User: The target is a transposase IS200-like domain-containing protein from a Chitinophagaceae bacterium, possibly just one domain of it. The binder is a nanobody.

Target sequence: MPINLKYQAPLEEGKCYHIFNRAHSKLRLFDHDAQYARFLQKTEEYLTEYLDFYAYTLIPNHFHFFIKVREIDEKIYRPDYISVDHFITEQLRSLFISHTAWTNKKYEVHGGLFSRPFRSVEVEGLDYYKRMMFYIHWNHVHHGMSADIHDHKFSSYHDYLYDVPSMIIKDPVFDWFGGKYNFFEEHKNQKDNYLSFKYSME

Starting nanobody: EVQLVESGGGLVQPGGSLRLSCVGSGRTFDIISVGWYRQAPGQEPEFLARISRYGYIEYADSVKGRFTISRDLAKSTVYLQMDYLKPEDTAVYYCNARLGRNLEEAWGQGTQVTVSS

Here is the predicted structure of the unmutated complex.
Amino acid sequence: MPINLKYQAPLEEGKCYHIFNRAHSKLRLFDHDAQYARFLQKTEEYLTEYLDFYAYTLIPNHFHFFIKVREIDEKIYRPDYISVDHFITEQLRSLFISHTAWTNKKYEVHGGLFSRPFRSVEVEGLDYYKRMMFYIHWNHVHHGMSADIHDHKFSSYHDYLYDVPSMIIKDPVFDWFGGKYNFFEEHKNQKDNYLSFKYSME
Amino acid sequence: EVQLVESGGGLVQPGGSLRLSCVGSGRTFDIISVGWYRQAPGQEPEFLARISRYGYIEYADSVKGRFTISRDLAKSTVYLQMDYLKPEDTAVYYCNARLGRNLEEAWGQGTQVTVSS
Repeated sequence: MPINLKYQAPLEEGKCYHIFNRAHSKLRLFDHDAQYARFLQKTEEYLTEYLDFYAYTLIPNHFHFFIKVREIDEKIYRPDYISVDHFITEQLRSLFISHTAWTNKKYEVHGGLFSRPFRSVEVEGLDYYKRMMFYIHWNHVHHGMSADIHDHKFSSYHDYLYDVPSMIIKDPVFDWFGGKYNFFEEHKNQKDNYLSFKYSME
Repeated sequence: EVQLVESGGGLVQPGGSLRLSCVGSGRTFDIISVGWYRQAPGQEPEFLARISRYGYIEYADSVKGRFTISRDLAKSTVYLQMDYLKPEDTAVYYCNARLGRNLEEAWGQGTQVTVSS
């Protein structure tokens, strides 16, 4: 099968990406709080050494990450992996395999949960960074799960709103918005805009 | 740097209860999970329970149903509630923090639990 390169951008140090994937049409990635919580724990164990996370959301049939690839010492991945892209891709695959295997065993189901390989799209420039933050944090409202941005606890919007330990790297993001107050004000202002907005990335 | 301090150990009769506390300080922002282990003299260390910062909880089969792990994020504290204690639970109890980067771990000094009539 030909690979759609629009959704398979190679992962390169210092660049930012939208990472996403979804369940098969009749399945859900997450049905129970334990699945959400374990997925986030495994995300930290497999990925946060190598990626800065700026945003995430987990909803029943798909997830979204907004990340930056960190500088990675070649000794960490060579000779077993030929590139940073190969190495990070395999860490992501390990996360998805772990989630699938655990879910299948825990809930006595079979087969794959994810409908296709994950997608990666490079995110370039401050305007796109801000739009990606809004897209991810409003995603659960867009999909009809909830009424407002703060209503879903497995969204990084909660991580920004509360001063608790988190995998999210907050300070650079606050700088993009000109400060913490502006960050929240601009997110709130997107309610009407987002509800009239459609993205094809899902 | 992360420091962990356990407390709440002591002498208790069989069938009794204790609540252990693990207070974290320093760079607690780096902690992704906190777990409890115990070690009796001449024995290998035993995993008991772990709670991740996003609320995922695991228990060893040996203590499931008797021990409960919980946390108070405002106090940077993780608790181990131990009920229906048996002489076999006698050990030094350690809390352990796993740090996200490089899978580093931090350990407390331990607290003695003795179950005896």

Where is the site?

Expert: It spans a helical stretch of the target around Ala37, Gln41 and Glu44, nearby Trp102, and loops carrying Thr48 and Pro165 to Met167. Numbering is sequential along each chain, not an antibody scheme. All structures and outcomes here are model predictions, untested by experiment.

User: Taking the starting design as the baseline, what is the net effect of R53S on binding?

Expert: A large predicted loss. The binder's Arg53, in CDR2, forms a salt bridge with the target's Glu44, lies against Pro165 and Ser166, and hydrogen-bonds to the Ser166 backbone. Serine may be too short to span these, and the design has no reliable pose.

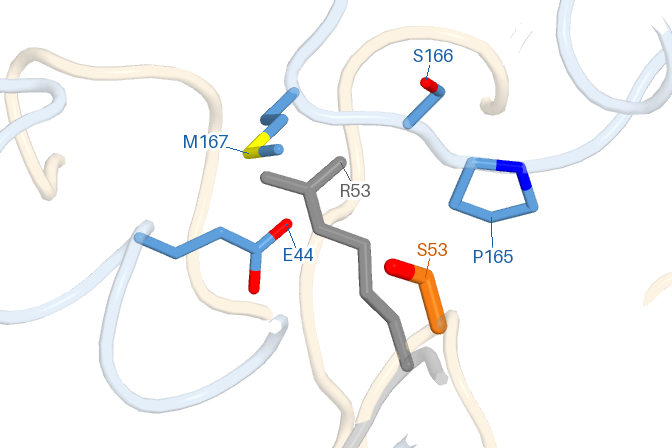
R53S near the target's Glu44, Pro165 and Ser166, with the old side chain gray, the new one orange and target residues blue. Dashes in these pictures mark polar contacts in a single prediction; the text goes by what most predictions agree on, which may be fewer bonds.

User: Is Y56L with R101K likely to make the binder stickier?

Expert: No, likely far less sticky. The binder's Tyr56, in CDR2, rests on the target's Ala37, Arg38 and Trp102. Its Arg101, in CDR3, bonds to the target's Thr48 backbone and Asp52. With leucine and lysine the model cannot place the binder confidently, and either swap could be responsible.

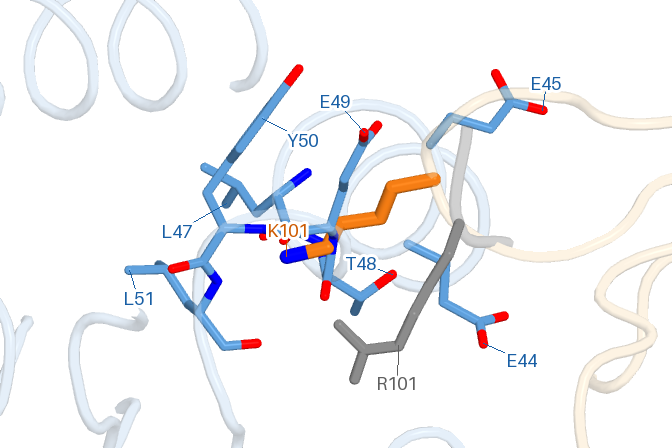
R101K laid onto the earlier pose, near the target's Glu44, Thr48 and Glu49.

User: How does I32N with S52D look for binding?

Expert: Very poor; predicted binding deteriorates sharply, leaving no dependable pose. In the baseline, Ile32 of CDR1 touches the target's Glu44, and Ser52 of CDR2 touches its Gln41. Losing a hydrophobic side chain or adding negative charge near an acidic patch could each hurt.

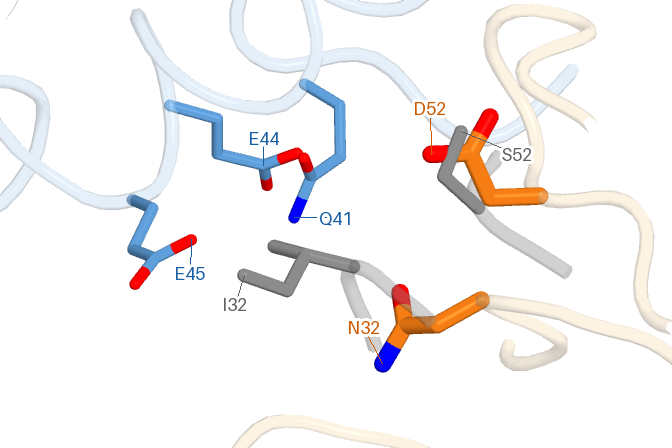
I32N and S52D beside the target's Gln41, Glu44 and Glu45.

User: Would a design with F29Y and Y54W lose grip?

Expert: Yes, its modelled grip would loosen greatly. The binder's Phe29, in CDR1, meets the target's Pro165. Its Tyr54, in CDR2, lies on the target's Leu40 and Glu44 and hydrogen-bonds to Ser166 and the Met167 backbone. Tryptophan lacks tyrosine's hydroxyl, but with paired swaps and no settled pose, the cause is uncertain.

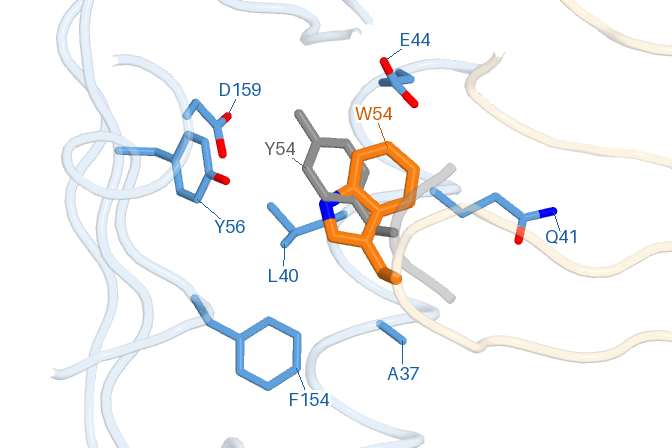
Y54W among the target's Leu40, Gln41, Glu44 and Asp159.

User: How does Y56Q with R101D change affinity?

Expert: It probably lowers it greatly, and no trustworthy pose emerges. Glutamine removes the ring lying against the target's Trp102, while aspartate reverses the charge that pairs with the target's Asp52. Their effects cannot be separated.

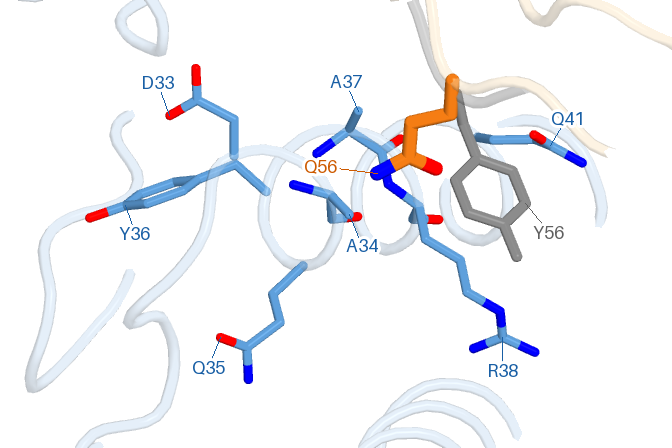
Y56Q laid onto the earlier pose, near the target's Ala34, Ala37 and Arg38.

User: What is the net effect of E104G?

Expert: A predicted gain, so this design becomes the baseline. Neither glutamate nor glycine at this CDR3 position keeps steady contact with the target, but the binder's Asn102 now touches the target's Glu49. The benefit may be indirect, through loop flexibility or reduced negative charge.

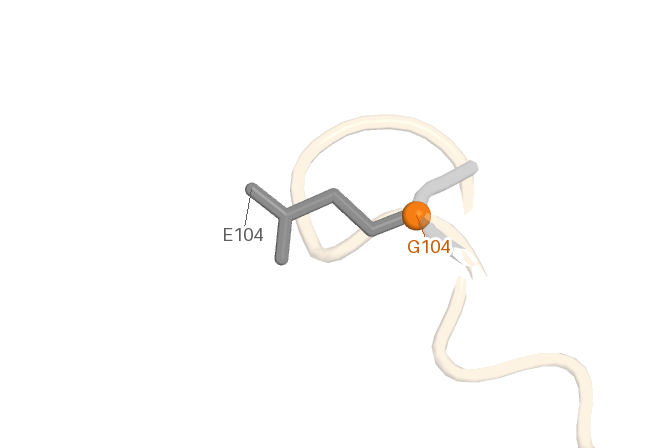
E104G, with no target residue close enough to be drawn.

User: Is F29W with N102G likely to make it stickier?

Expert: Yes, likely stickier, and both swaps enter the baseline. The contacts do not readily explain why. The binder's Trp29 lacks phenylalanine's steady contact with the target's Pro165, and Gly102 only grazes the target's Glu49, which asparagine hydrogen-bonds. The binder's Arg101 does gain a bond from its own backbone to the target's Thr48, so CDR3 may sit better.

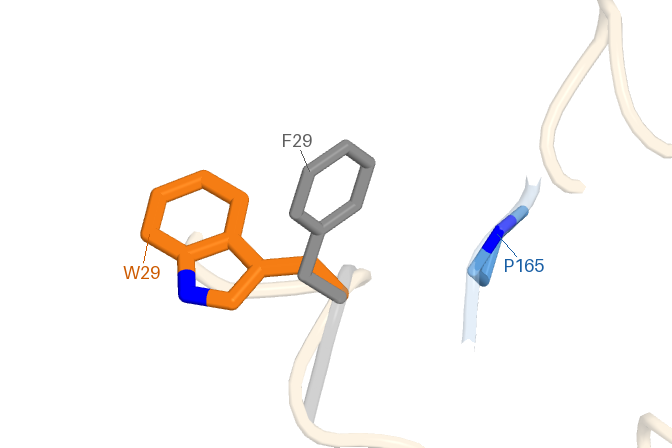
F29W beside the target's Pro165.

User: How does R50L look?

Expert: Promising: predicted binding improves, and the baseline takes this swap. The binder's Arg50, in CDR2, has no lasting target contact, and leucine merely brushes the target's Gln41. However, the binder's Tyr56 now reaches that glutamine, and its Arg98 meets the target's Glu45. Removing a long, charged side chain may let others settle.

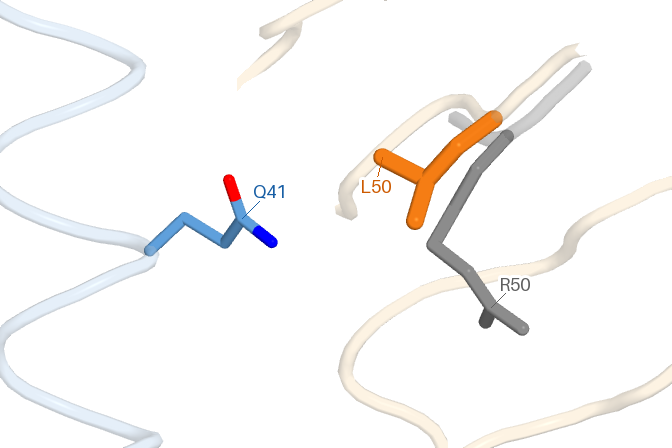
R50L beside the target's Gln41.

User: Would Y54L lose grip?

Expert: Yes, its predicted grip would loosen greatly. In this baseline, the binder's Tyr54 hydrogen-bonds to the target's Asp159 and Met167 backbone while resting on Leu40 and Glu44. Leucine keeps only the Leu40 contact. New hydrogen bonds elsewhere apparently cannot replace those of tyrosine.

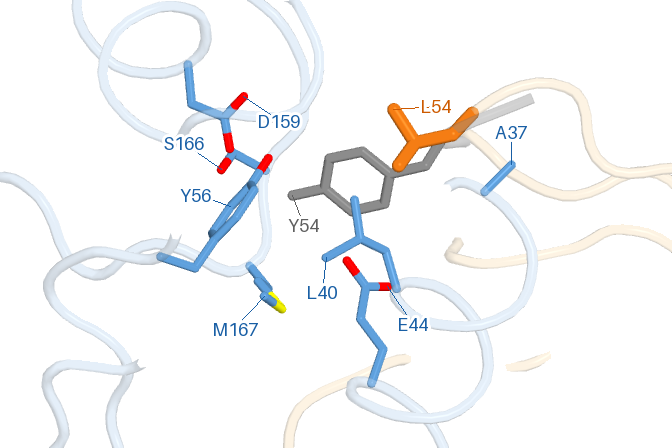
Y54L near the target's Leu40, Glu44, Asp159 and Met167.

User: How does I32L with R53W change affinity?

Expert: It probably lowers it a great deal. The binder's Leu32 extends beyond the target's Glu44 to Pro165, Ser166 and Met167. Its Trp53 meets the target's Val164 and Pro165 but gives up arginine's salt bridge to Glu44, and its Trp29 loses contact with the target. The missing bridge may matter, though neither swap is isolated.

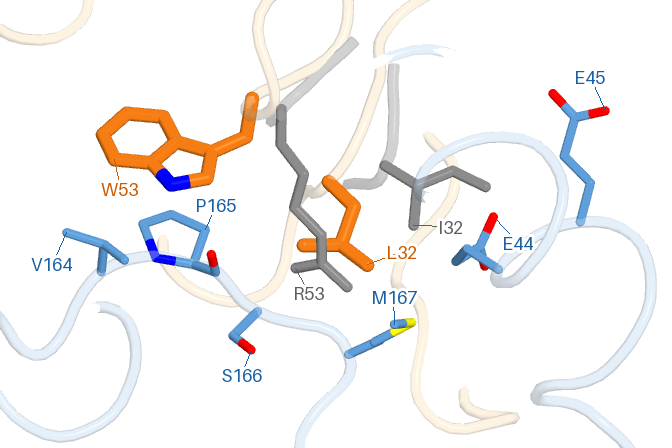
I32L and R53W near the target's Glu44, Val164, Pro165 and Ser166.

User: What is the net effect of R53N?

Expert: Essentially none is predicted, and the baseline stays. Asparagine hydrogen-bonds to the target's Glu44 and still touches Pro165. This suggests the binder's position 53 needs a polar link to Glu44 more than a positive charge, a link that tryptophan misses and serine may be too short to make.

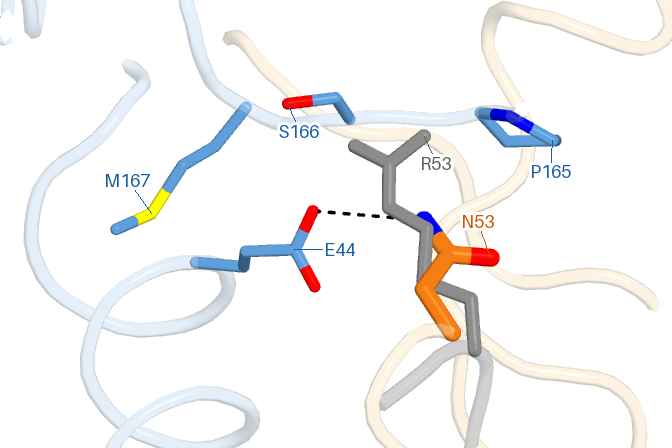
R53N near the target's Glu44, Pro165 and Ser166.

User: Is Y54W alone likely to make it stickier?

Expert: No, likely less sticky. Tryptophan contacts the target's Ala37, Leu40, Gln41 and Tyr56 and hydrogen-bonds to Glu44, but loses the bonds to Asp159 and Met167. Broader packing seems to compensate only partly.

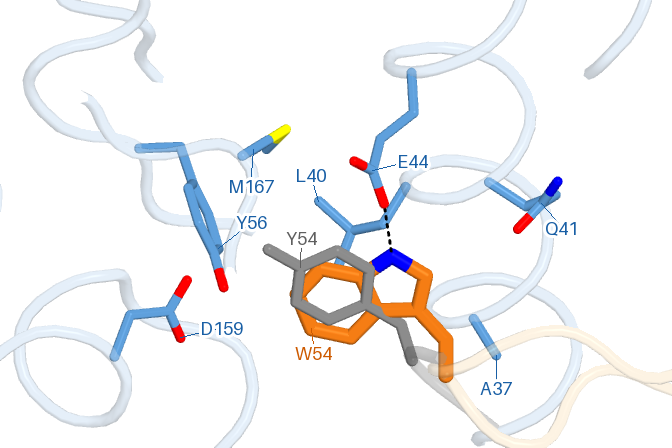
Y54W among the target's Ala37, Leu40, Gln41, Glu44 and Tyr56.

User: How does R98K look?

Expert: Unremarkable, with predicted binding about unchanged, so the baseline keeps arginine. Lysine at this CDR3 position still touches the target's Glu45 but drops the salt bridge, which suggests that bridge contributes little.

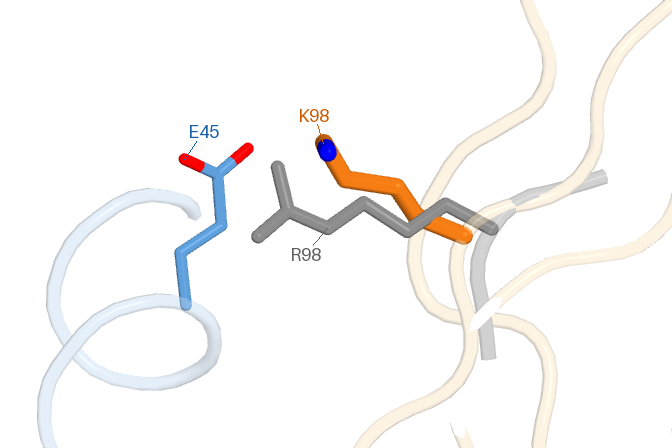
R98K beside the target's Glu45.

User: Would Y54D lose grip?

Expert: Yes, its computed grip would loosen drastically, with no convincing pose. Aspartate removes the ring that rests on the target's Leu40 and would bring negative charge near its Glu44 and Asp159, probably causing repulsion.

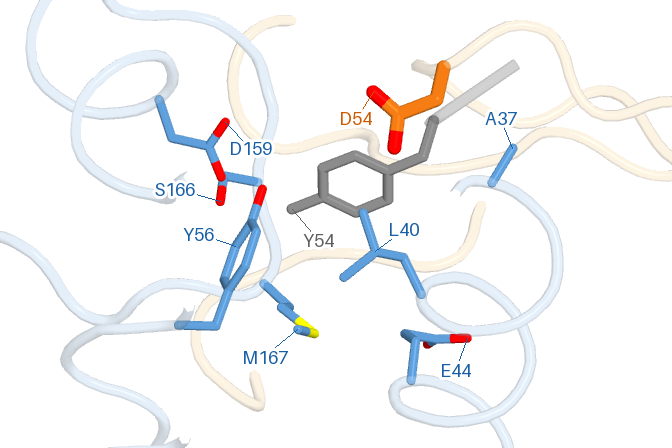
Y54D near the target's Leu40, Glu44 and Asp159.

User: How does W29D with Y56F change affinity?

Expert: It probably raises it, making this design the baseline. The binder's Asp29 keeps contact with the target's Pro165 but not tryptophan's contacts with Asp163 and Val164. Its Phe56 stays on the target's Ala37, Arg38 and Trp102, trading Gln41 for Ala34. The hydroxyl at 56 seems dispensable, though neither swap can take the credit alone.

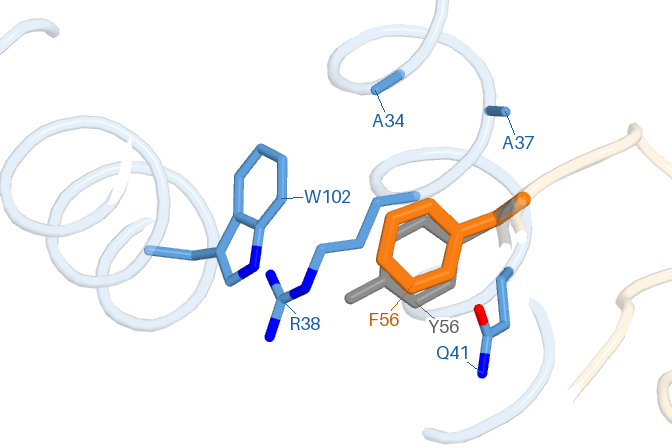
Y56F against the target's Ala34, Ala37, Arg38 and Trp102.

User: Which design is best overall?

Expert: That one, which carries F29D, R50L, Y56F, N102G and E104G relative to the start. It is predicted to bind far better, with a confidently modelled interface.

Its sequence: EVQLVESGGGLVQPGGSLRLSCVGSGRTDDIISVGWYRQAPGQEPEFLALISRYGFIEYADSVKGRFTISRDLAKSTVYLQMDYLKPEDTAVYYCNARLGRGLGEAWGQGTQVTVSS

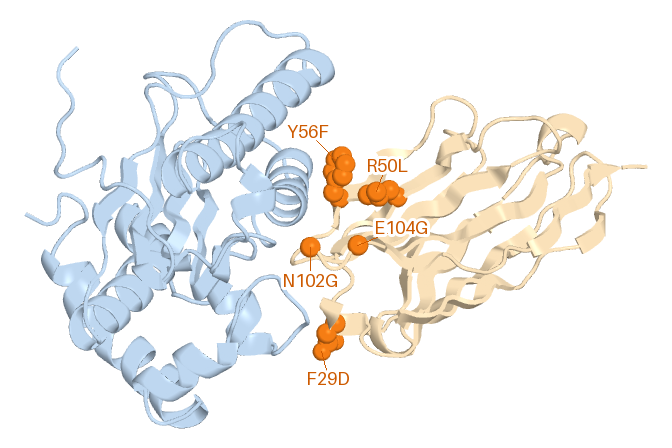
The final complex, with the target pale blue, the binder pale orange and side chains that differ from the start as orange spheres.

User: What does this target want from a binder?

Expert: The predictions favor an interface centered on CDR2. The binder's position 54 wants tyrosine, which rests on the target's Leu40 and bonds to Asp159 and the Met167 backbone. Position 53 wants a polar side chain that reaches the target's Glu44, such as arginine or asparagine. Position 56 appears to suit an aromatic ring against the target's Ala37, Arg38 and Trp102, though it only changes in paired swaps.

Around that core, the predictions favor leucine at the binder's position 50 and glycine at 104, accept glycine at 102 and arginine or lysine at 98, and tolerate quite different side chains at 29. The binder's Ile32, Ser52 and Arg101 are safest kept, although their evidence also comes only from paired swaps. The clearest things to avoid are serine at 53 and leucine, tryptophan or aspartate at 54.